Q: How does a small protein grip a surface that mixes an exposed strand edge, greasy patches and many arginines and lysines? The target is the ribonuclease P protein component from Bacillota.

Target sequence: MVLKQNSDFRRAYGRGKSFSDPALVTYVLKNNRAGVCRMGITTSKKIGNAVERNRSRRIIRAAFRENLPNIKGGYDFIFVARTRTKSLKSTDVSKIMDKHLAKAGVKNK

Starting minibinder: NEIEIDIDTPNYEPEVQYYYDEGGKVKKKKLSKRERLELYLFYLQAIYFLMIDDGASKKKLKKVEKAMEKVMKKLQ

A model of the two together, with the target as the first chain:
């Protein structure tokens, strides 16, 4: 299959949803594996040096762990660090993430 | 055979698979080779749409499109 436009890519793999904040972008896609969540984190060089990118990753990881008990299984997540991520506490990013998860309809509460 | 993409260097790290056992406890599992490729395709899709939102050039977008096509071939 040859994909030539962004709508073609969305059709081929379903439609993920994105939610944006100055400190975090969250991409959510339903997977076909009930009871399973998978996640990845991306940090561009634009957000900082290697130390700052690692801090951003640790913050997002901690925020995800905090939210994980309240997430339905069956979803894949990509989290994108922003420039402000490194300047926040994991609890602040967790609140932002909670809002994104609620909007995505993937919370089990 | 891992795929590396230099598209203004988003640092992507495939993490882990989480699943819930019968008692509601969260367990971690390593991603299989196929699962890593599946999640990598989702990552490419996510950065593609982020790049569109940020106004990335057509040239950069085509690089991501080609990477996605390569991954999709491997998943066939």
């Amino acid at each position: 299959m040859v994909l030539k436009q962004n709508s073609d890519f969305r059709r081929a793999y379903g439609r993920g949803k994105s939610f944006s904040d100055p400190a975090l972008v969250t991409y959510v896609l339903k997977n076909n594996r009930a009871g399973v969540c998978r996640m990845g984190i991306t940090t561009s060089k634009k957000i900082g040096n290697a130390v700052e990118r690692n801090r951003s990753r640790r913050i997002i990881r901690a925020a995800f762990r905090e939210n994980l008990p309240n997430i339905k299984g069956g979803y894949d997540f990509i989290f994108v660090a922003r420039t402000r991520t490194k300047s926040l506490k994991s609890t602040d990013v967790s609140k932002i993430m909670d809002k994104h998860l609620a909007k995505a309809g993937v919370k089990n509460k | 055979n891992e795929i590396e993409i230099d598209i203004d260097t988003p640092n992507y790290e495939p993490e882990v698979q989480y699943y819930y056992d019968e008692g509601g406890k969260v367990k971690k599992k390593k991603l299989s080779k196929r699962e890593r490729l599946e999640l990598y395709l989702f990552y490419l899709q996510a950065i593609y749409f982020l790049m569109i939102d940020d106004g990335a050039s057509k040239k950069k977008l085509k690089k991501v499109e080609k990477a996605m096509e390569k991954v999709m071939k491997k998943l066939q």

A: The starting binder pairs its first strand with that edge and lays helices against the neighbouring surface. Every structure and outcome here is a computed prediction, not a laboratory measurement. Each mutant carries binder substitutions and is compared with the reference, the best design so far.

Q: Binder Y12, in the first strand, rests on target G40, while terminal Q76 has no lasting partner. Do Y12F and Q76I tend to improve or spoil binding?

A: Neither, in the prediction, so the reference stays. F12 keeps target G40 and adds I78, suggesting the hydroxyl is dispensable here.

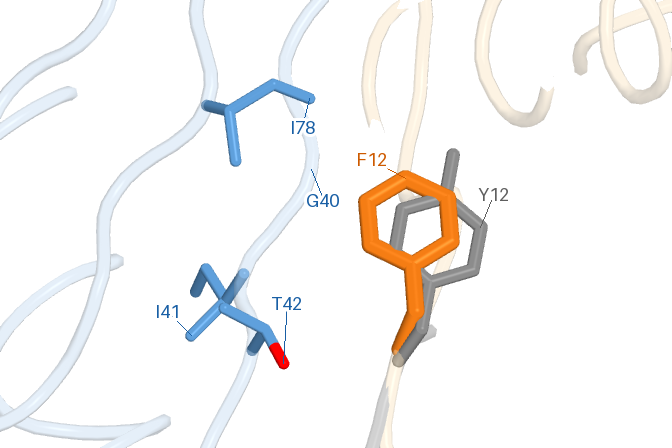
Y12F near target G40, T42 and I78, with the old side chain gray, the new orange and target residues blue. The close-ups each come from a single predicted structure, whose polar contacts are dashed; the description keeps to bonds found in a majority of the models.

Q: Strand residue V16 grazes target C37 to M39, and first-helix L39 lies against target R38, M39 and D76. What do V16A and L39M do to affinity?

A: They raise predicted affinity greatly, making a new reference. Both keep their neighbours, while binder E4 gains target I47, R82 and T83. Flexible methionine may fit better, but the local contacts don't explain the gain.

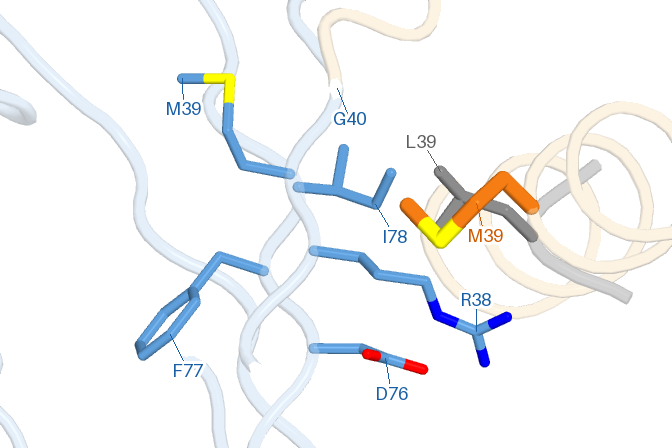
L39M beside target R38, M39 and D76.

Q: Loop residue D6 hydrogen-bonds to target S44 and K45, first-helix Q45 meets F9 and Y27, and second-helix E65 grazes N6. Are D6S, Q45M and E65R likely to reinforce the interaction?

A: No, it is predicted to be badly undermined. S6 disengages, M45 moves to target Y13, and binder R65 meets target F9. Lost hydrogen bonds may contribute.

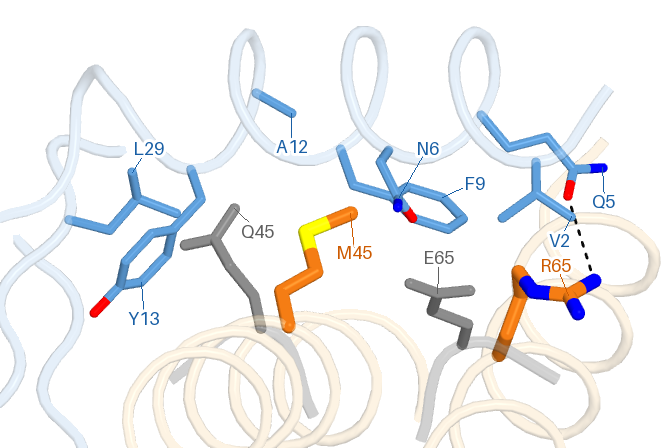
Q45M and E65R near target N6, F9 and Y13.

Q: In the strand, P10 has no stable contact and E13 salt-bridges target R57; first-helix F42 covers target Y27, L29 and I78. Do P10E, E13Q and F42M cost anything?

A: Yes, predicted binding drops. E10 brushes target K45, Q13 hydrogen-bonds to R57, and M42 keeps the patch. Losing the ring or charge might matter, but neither is isolated.

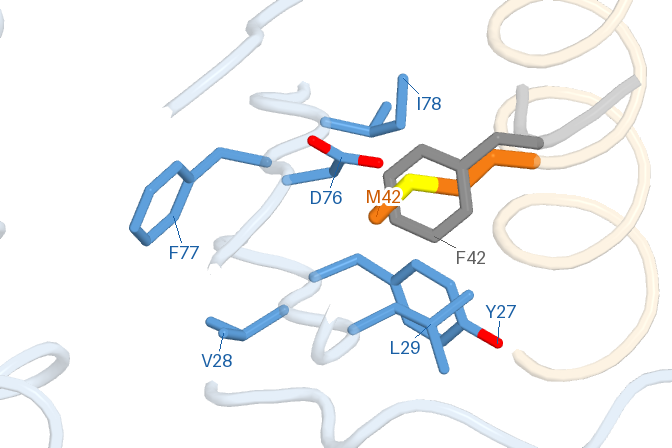
F42M against target Y27, L29 and I78.

Q: D6 holds target S44 and K45, E13 pairs with R57, and second-helix M72 touches L3. What happens with D6L, E13Q and M72G?

A: Modelled binding gets much weaker. Q13 retains target R57, but L6 disengages and G72 only skims Y13. Glycine probably sacrifices packing and helix stability.

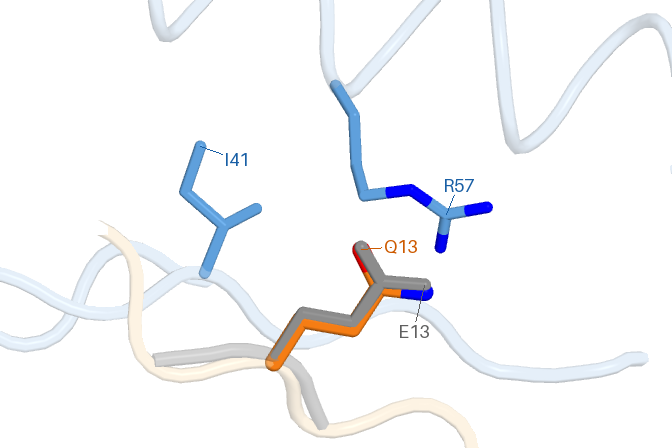
E13Q beside target I41 and R57.

Q: Along the strand, Q17 contacts target R33 and R38, and Y20 hydrogen-bonds to the L68 and I71 backbone. Q45 meets target F9 and Y27. Do Q17M, Y20R and Q45E improve or spoil binding?

A: They are predicted to spoil it. M17 loses target R33, R20 switches to P69, and E45 keeps Y27 but leaves F9. Tyrosine may suit that backbone better.

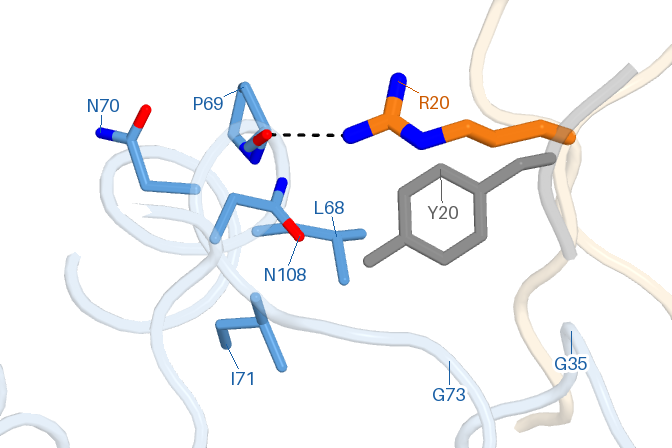
Y20R near target L68, P69 and I71.

Q: Loop residue T9 brushes target K45, and first-helix F49 leans on target R10 and R15. What do T9N and F49K do to affinity?

A: They sharply lower computed affinity. N9 finds no partner and K49 shifts to target Y27. An aromatic ring can lie against arginines, whereas lysine is probably repelled.

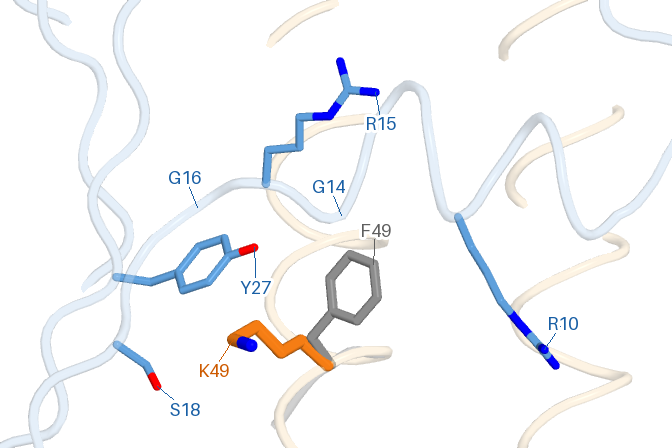
F49K near target R10, R15 and Y27.

Q: Strand residue N11 pairs backbones with target T43, Y20 holds L68 and I71, and first-helix L50 touches V25. Would N11T, Y20R and L50F reinforce the interaction?

A: No, the prediction is far weaker. F50 adds target V80, but T11 loses the backbone pairing and R20 again moves to P69, plausibly loosening both ends of the strand.

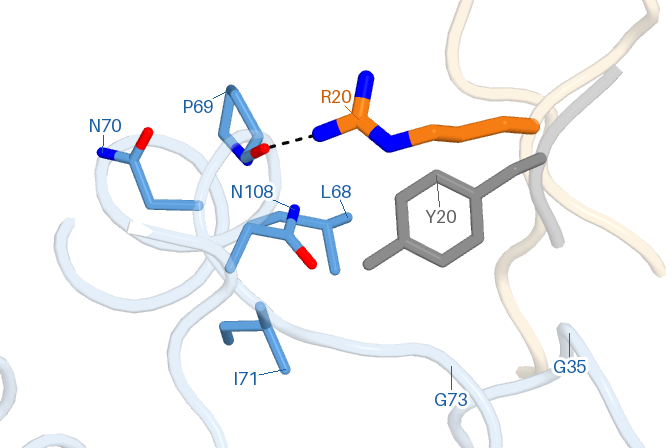
Y20R beside target L68, P69 and G73.

Q: D6 bonds to target S44 and K45, second-strand V26 touches L68, and L50 touches V25. Do D6N, V26A and L50F cost anything?

A: Yes, a great deal of predicted binding. A26 keeps target L68, but N6 disengages and F50 leaves V25. Removing an acid near target lysines may contribute.

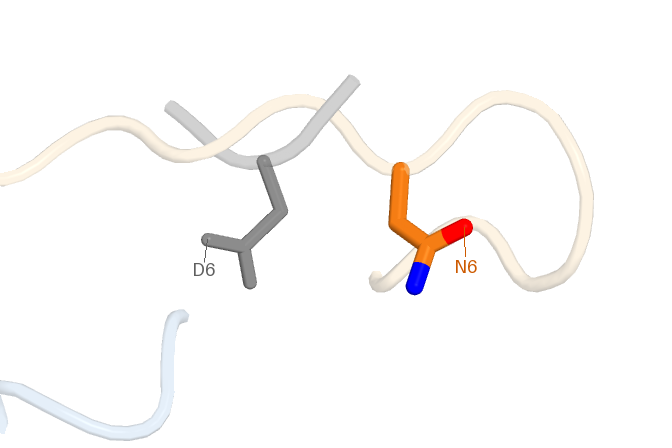
D6N, with the old binder laid onto the new pose and no target residue close enough to draw.

Q: N11 pairs with target T43, strand residue Y19 covers V36, and F49 meets R10 and R15. What happens with N11L, Y19N and F49D?

A: Expected binding gets weaker. L11 preserves the pairing and D49 salt-bridges target R10, while N19 scarcely reaches V36. The bridge may not repay the lost aromatic packing.

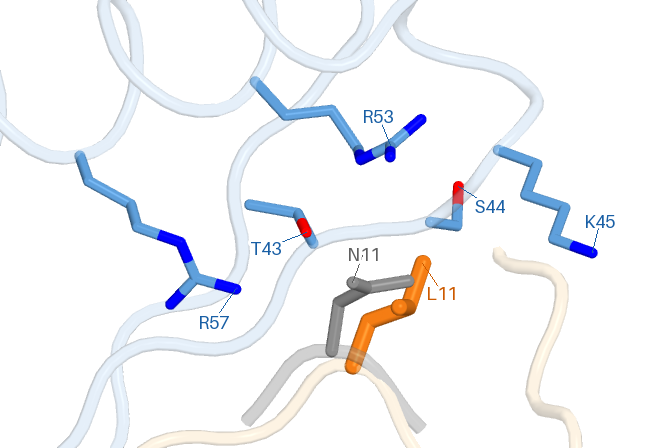
N11L near target T43, S44 and K45.

Q: First-helix A46 sits against target Y27 and I78, while second-helix K63 has no lasting contact. Do A46M and K63R improve or spoil binding?

A: They spoil it, by prediction. M46 keeps the same partners and R63 stays free, so methionine may be too bulky there.

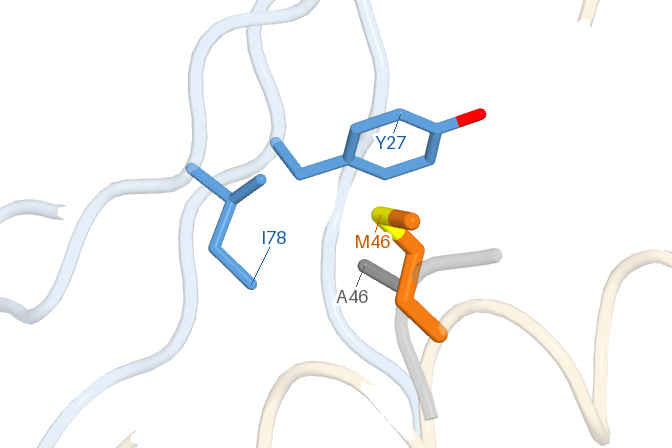
A46M against target Y27 and I78.

Q: D6 holds target S44 and K45, second-strand K28 sits near R65, and F42 covers the Y27 patch. What do D6L, K28E and F42I do to affinity?

A: Predicted affinity holds steady, and the reference stays. L6 rests against target S44 and V80, E28 salt-bridges R65, and I42 loses F77. Relieved repulsion may offset the losses.

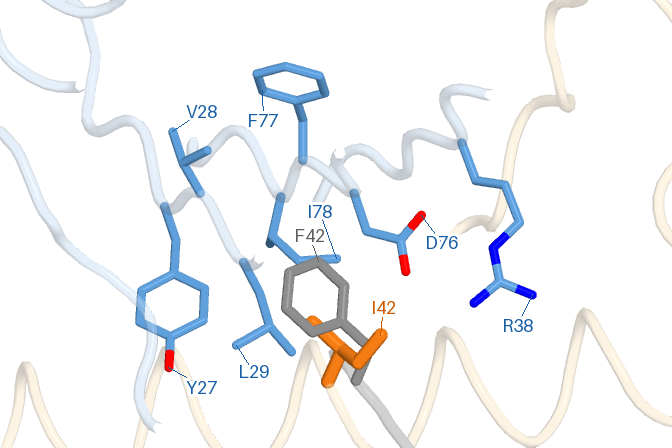
F42I near target Y27, L29, F77 and I78.

Q: P10 lacks a stable partner, and Y12 lies over target G40, T42 and I78. Would P10E and Y12F reinforce the interaction?

A: No, it is predicted to weaken. E10 hydrogen-bonds to target T42 and F12 adds I41, gains that don't explain the result. Binder E4 losing target I47 and R82 might contribute.

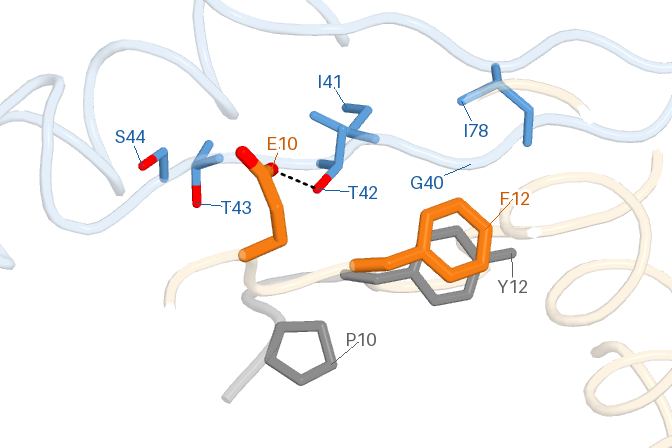
Y12F and P10E near target G40, T42 and S44.

Q: Loop residue I5 skims target S44 and K46, and first-helix D53 salt-bridges R15. Do I5V and D53E cost anything?

A: Yes, modelled binding falls steeply. Neither new residue keeps a contact, suggesting the bridge depends on side-chain length as well as charge.

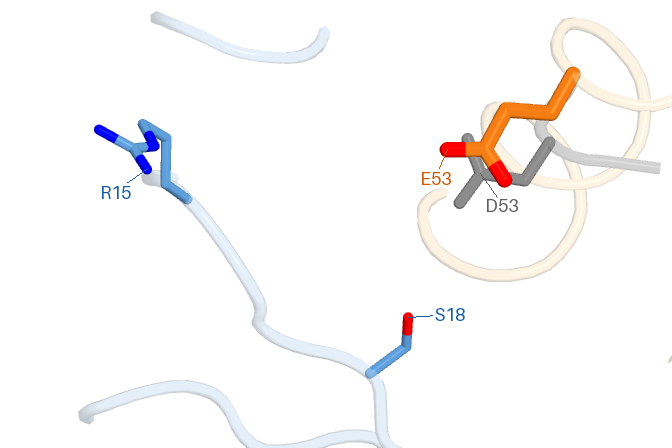
D53E near target R15 and S18.

Q: Binder M39 nestles against target R38, M39 and D76, and Q45 meets target F9 and Y27. What happens with M39N and Q45E?

A: Predicted binding gets far weaker. N39 only grazes target R38, and E45 shifts to Y13 and G14. Asparagine is probably too short and polar to fill methionine's place.

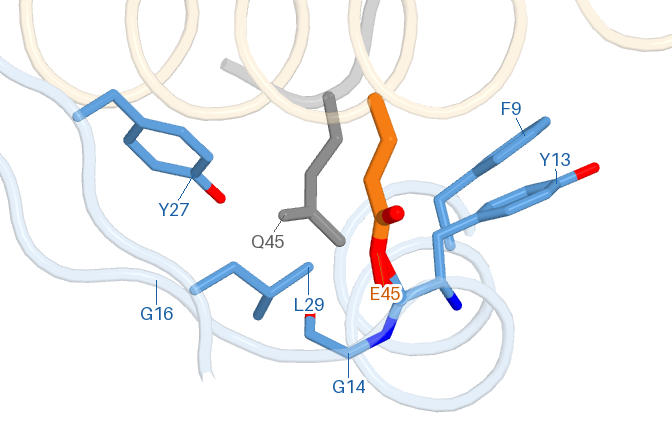
Q45E near target Y13, G14 and Y27.

Q: T9 brushes target K45, P10 is unengaged, and K28 faces the like charge of target R65. Do T9N, P10E and K28E improve or spoil binding?

A: They improve predicted binding, and this mutant becomes the reference. N9 pairs backbones with target K45, E10 hydrogen-bonds to T42, and E28 salt-bridges R65. Longer pairing and matched charges probably cooperate, since each substitution appeared earlier without a gain.

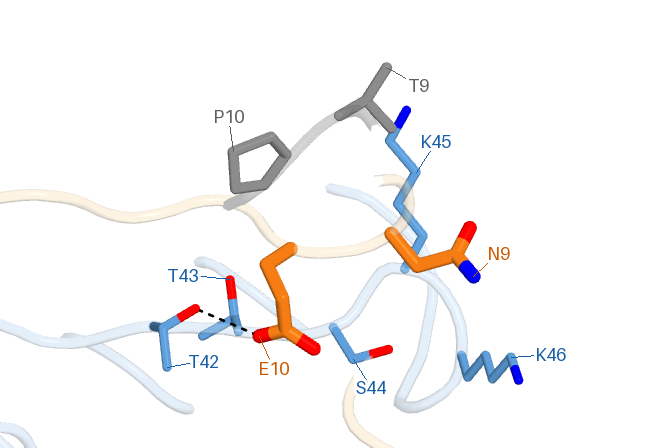
T9N and P10E along target T42 to K46, with the old binder laid onto the new pose.

Q: Loop residue I3 touches target V25, N11 pairs with T43, and E13 pairs with I41 while touching R57. What do I3P, N11E and E13Q do to affinity?

A: They raise computed affinity, and all carry forward. P3 meets target K46, E11 salt-bridges R53 and R57, and Q13 keeps its contacts. Binder E2 also gains target R82 and T83. The acid at 11 plausibly helps, though it isn't isolated.

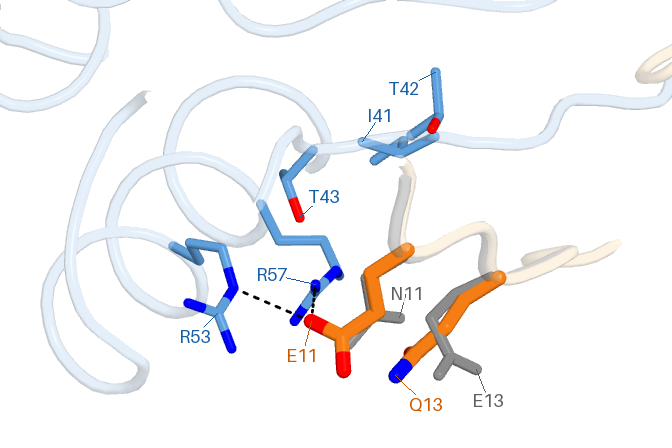
N11E and E13Q near target T43, R53 and R57.

Q: Y12 covers target G40, T42 and I78, Q45 now hydrogen-bonds to G14 and Y27, and A46 touches Y27 and I78. Would Y12F, Q45M and A46M reinforce the interaction?

A: No, it is predicted to be severely undermined. F12 keeps its partners, but M45 trades hydrogen bonds for packing against target F9 and Y13, and M46 loses I78. The helix substitutions seem the likelier cause.

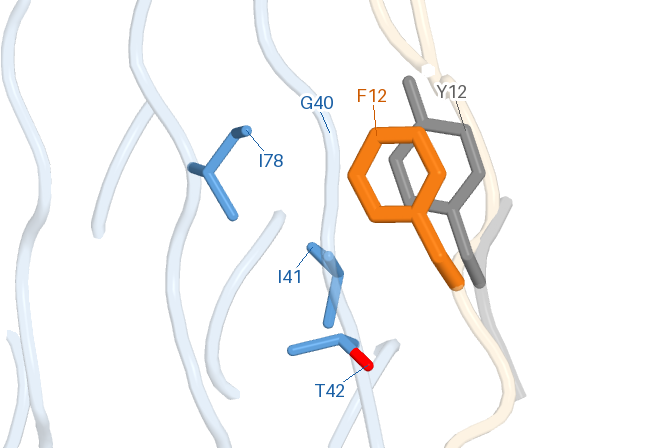
Y12F beside target G40, I41, T42 and I78.

Q: N9 pairs with target K45, Q13 contacts I41 and R57, and second-helix E69 touches V2. Do N9I, Q13E and E69L cost anything?

A: Yes, much predicted binding is lost. I9 and E13 keep their contacts, while L69 leaves target V2 and binder E2 leaves T83. These changes explain so large a drop only poorly.

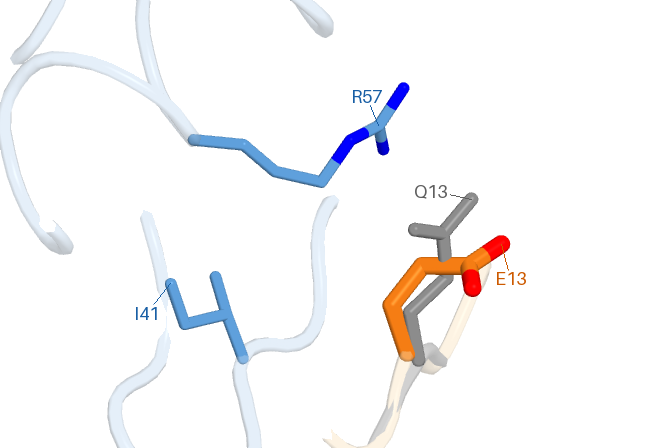
Q13E beside target I41 and R57.

Q: Which design comes out best overall?

A: The one carrying I3P, T9N, P10E, N11E, E13Q, V16A, K28E and L39M. It is predicted to bind far better than the start, with a confidently modelled interface.

Its sequence: NEPEIDIDNEEYQPEAQYYYDEGGKVKEKKLSKRERLEMYLFYLQAIYFLMIDDGASKKKLKKVEKAMEKVMKKLQ

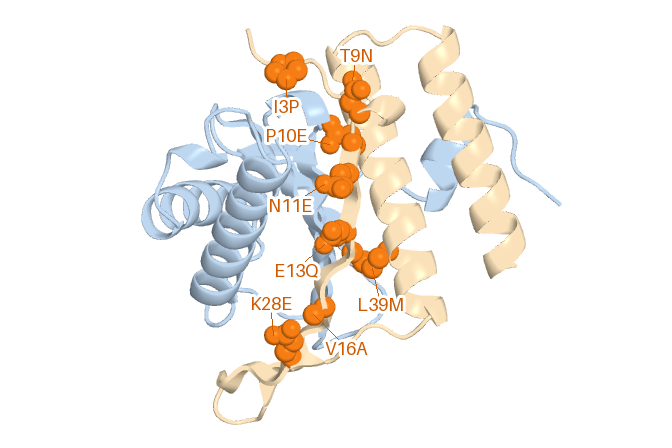
The final complex, with the target pale blue, the binder pale orange and the substituted side chains as orange spheres.

Q: So what does this target want from a binder?

A: The predictions favor backbone pairing along target C37 to K45, with acids facing the arginines: binder E11 at R53 and R57, E15 at R61, E28 at R65, and D53 at R15. Placement seems to count, since neutral glutamine serves at 13.

For packing, they favor methionine at binder 39, a hydrophobic residue at 42, small alanine at 46 and an aromatic ring at 49. Binder Y20 and Q45 supply hydrogen bonds to the target backbone.

Substitutions came in groups, so individual blame is uncertain. Still, the predictions argue against positive charge at binder 20 or 49, bulk at 46, a short polar residue at 39, lengthening D53, or replacing Q45 with methionine or glutamate.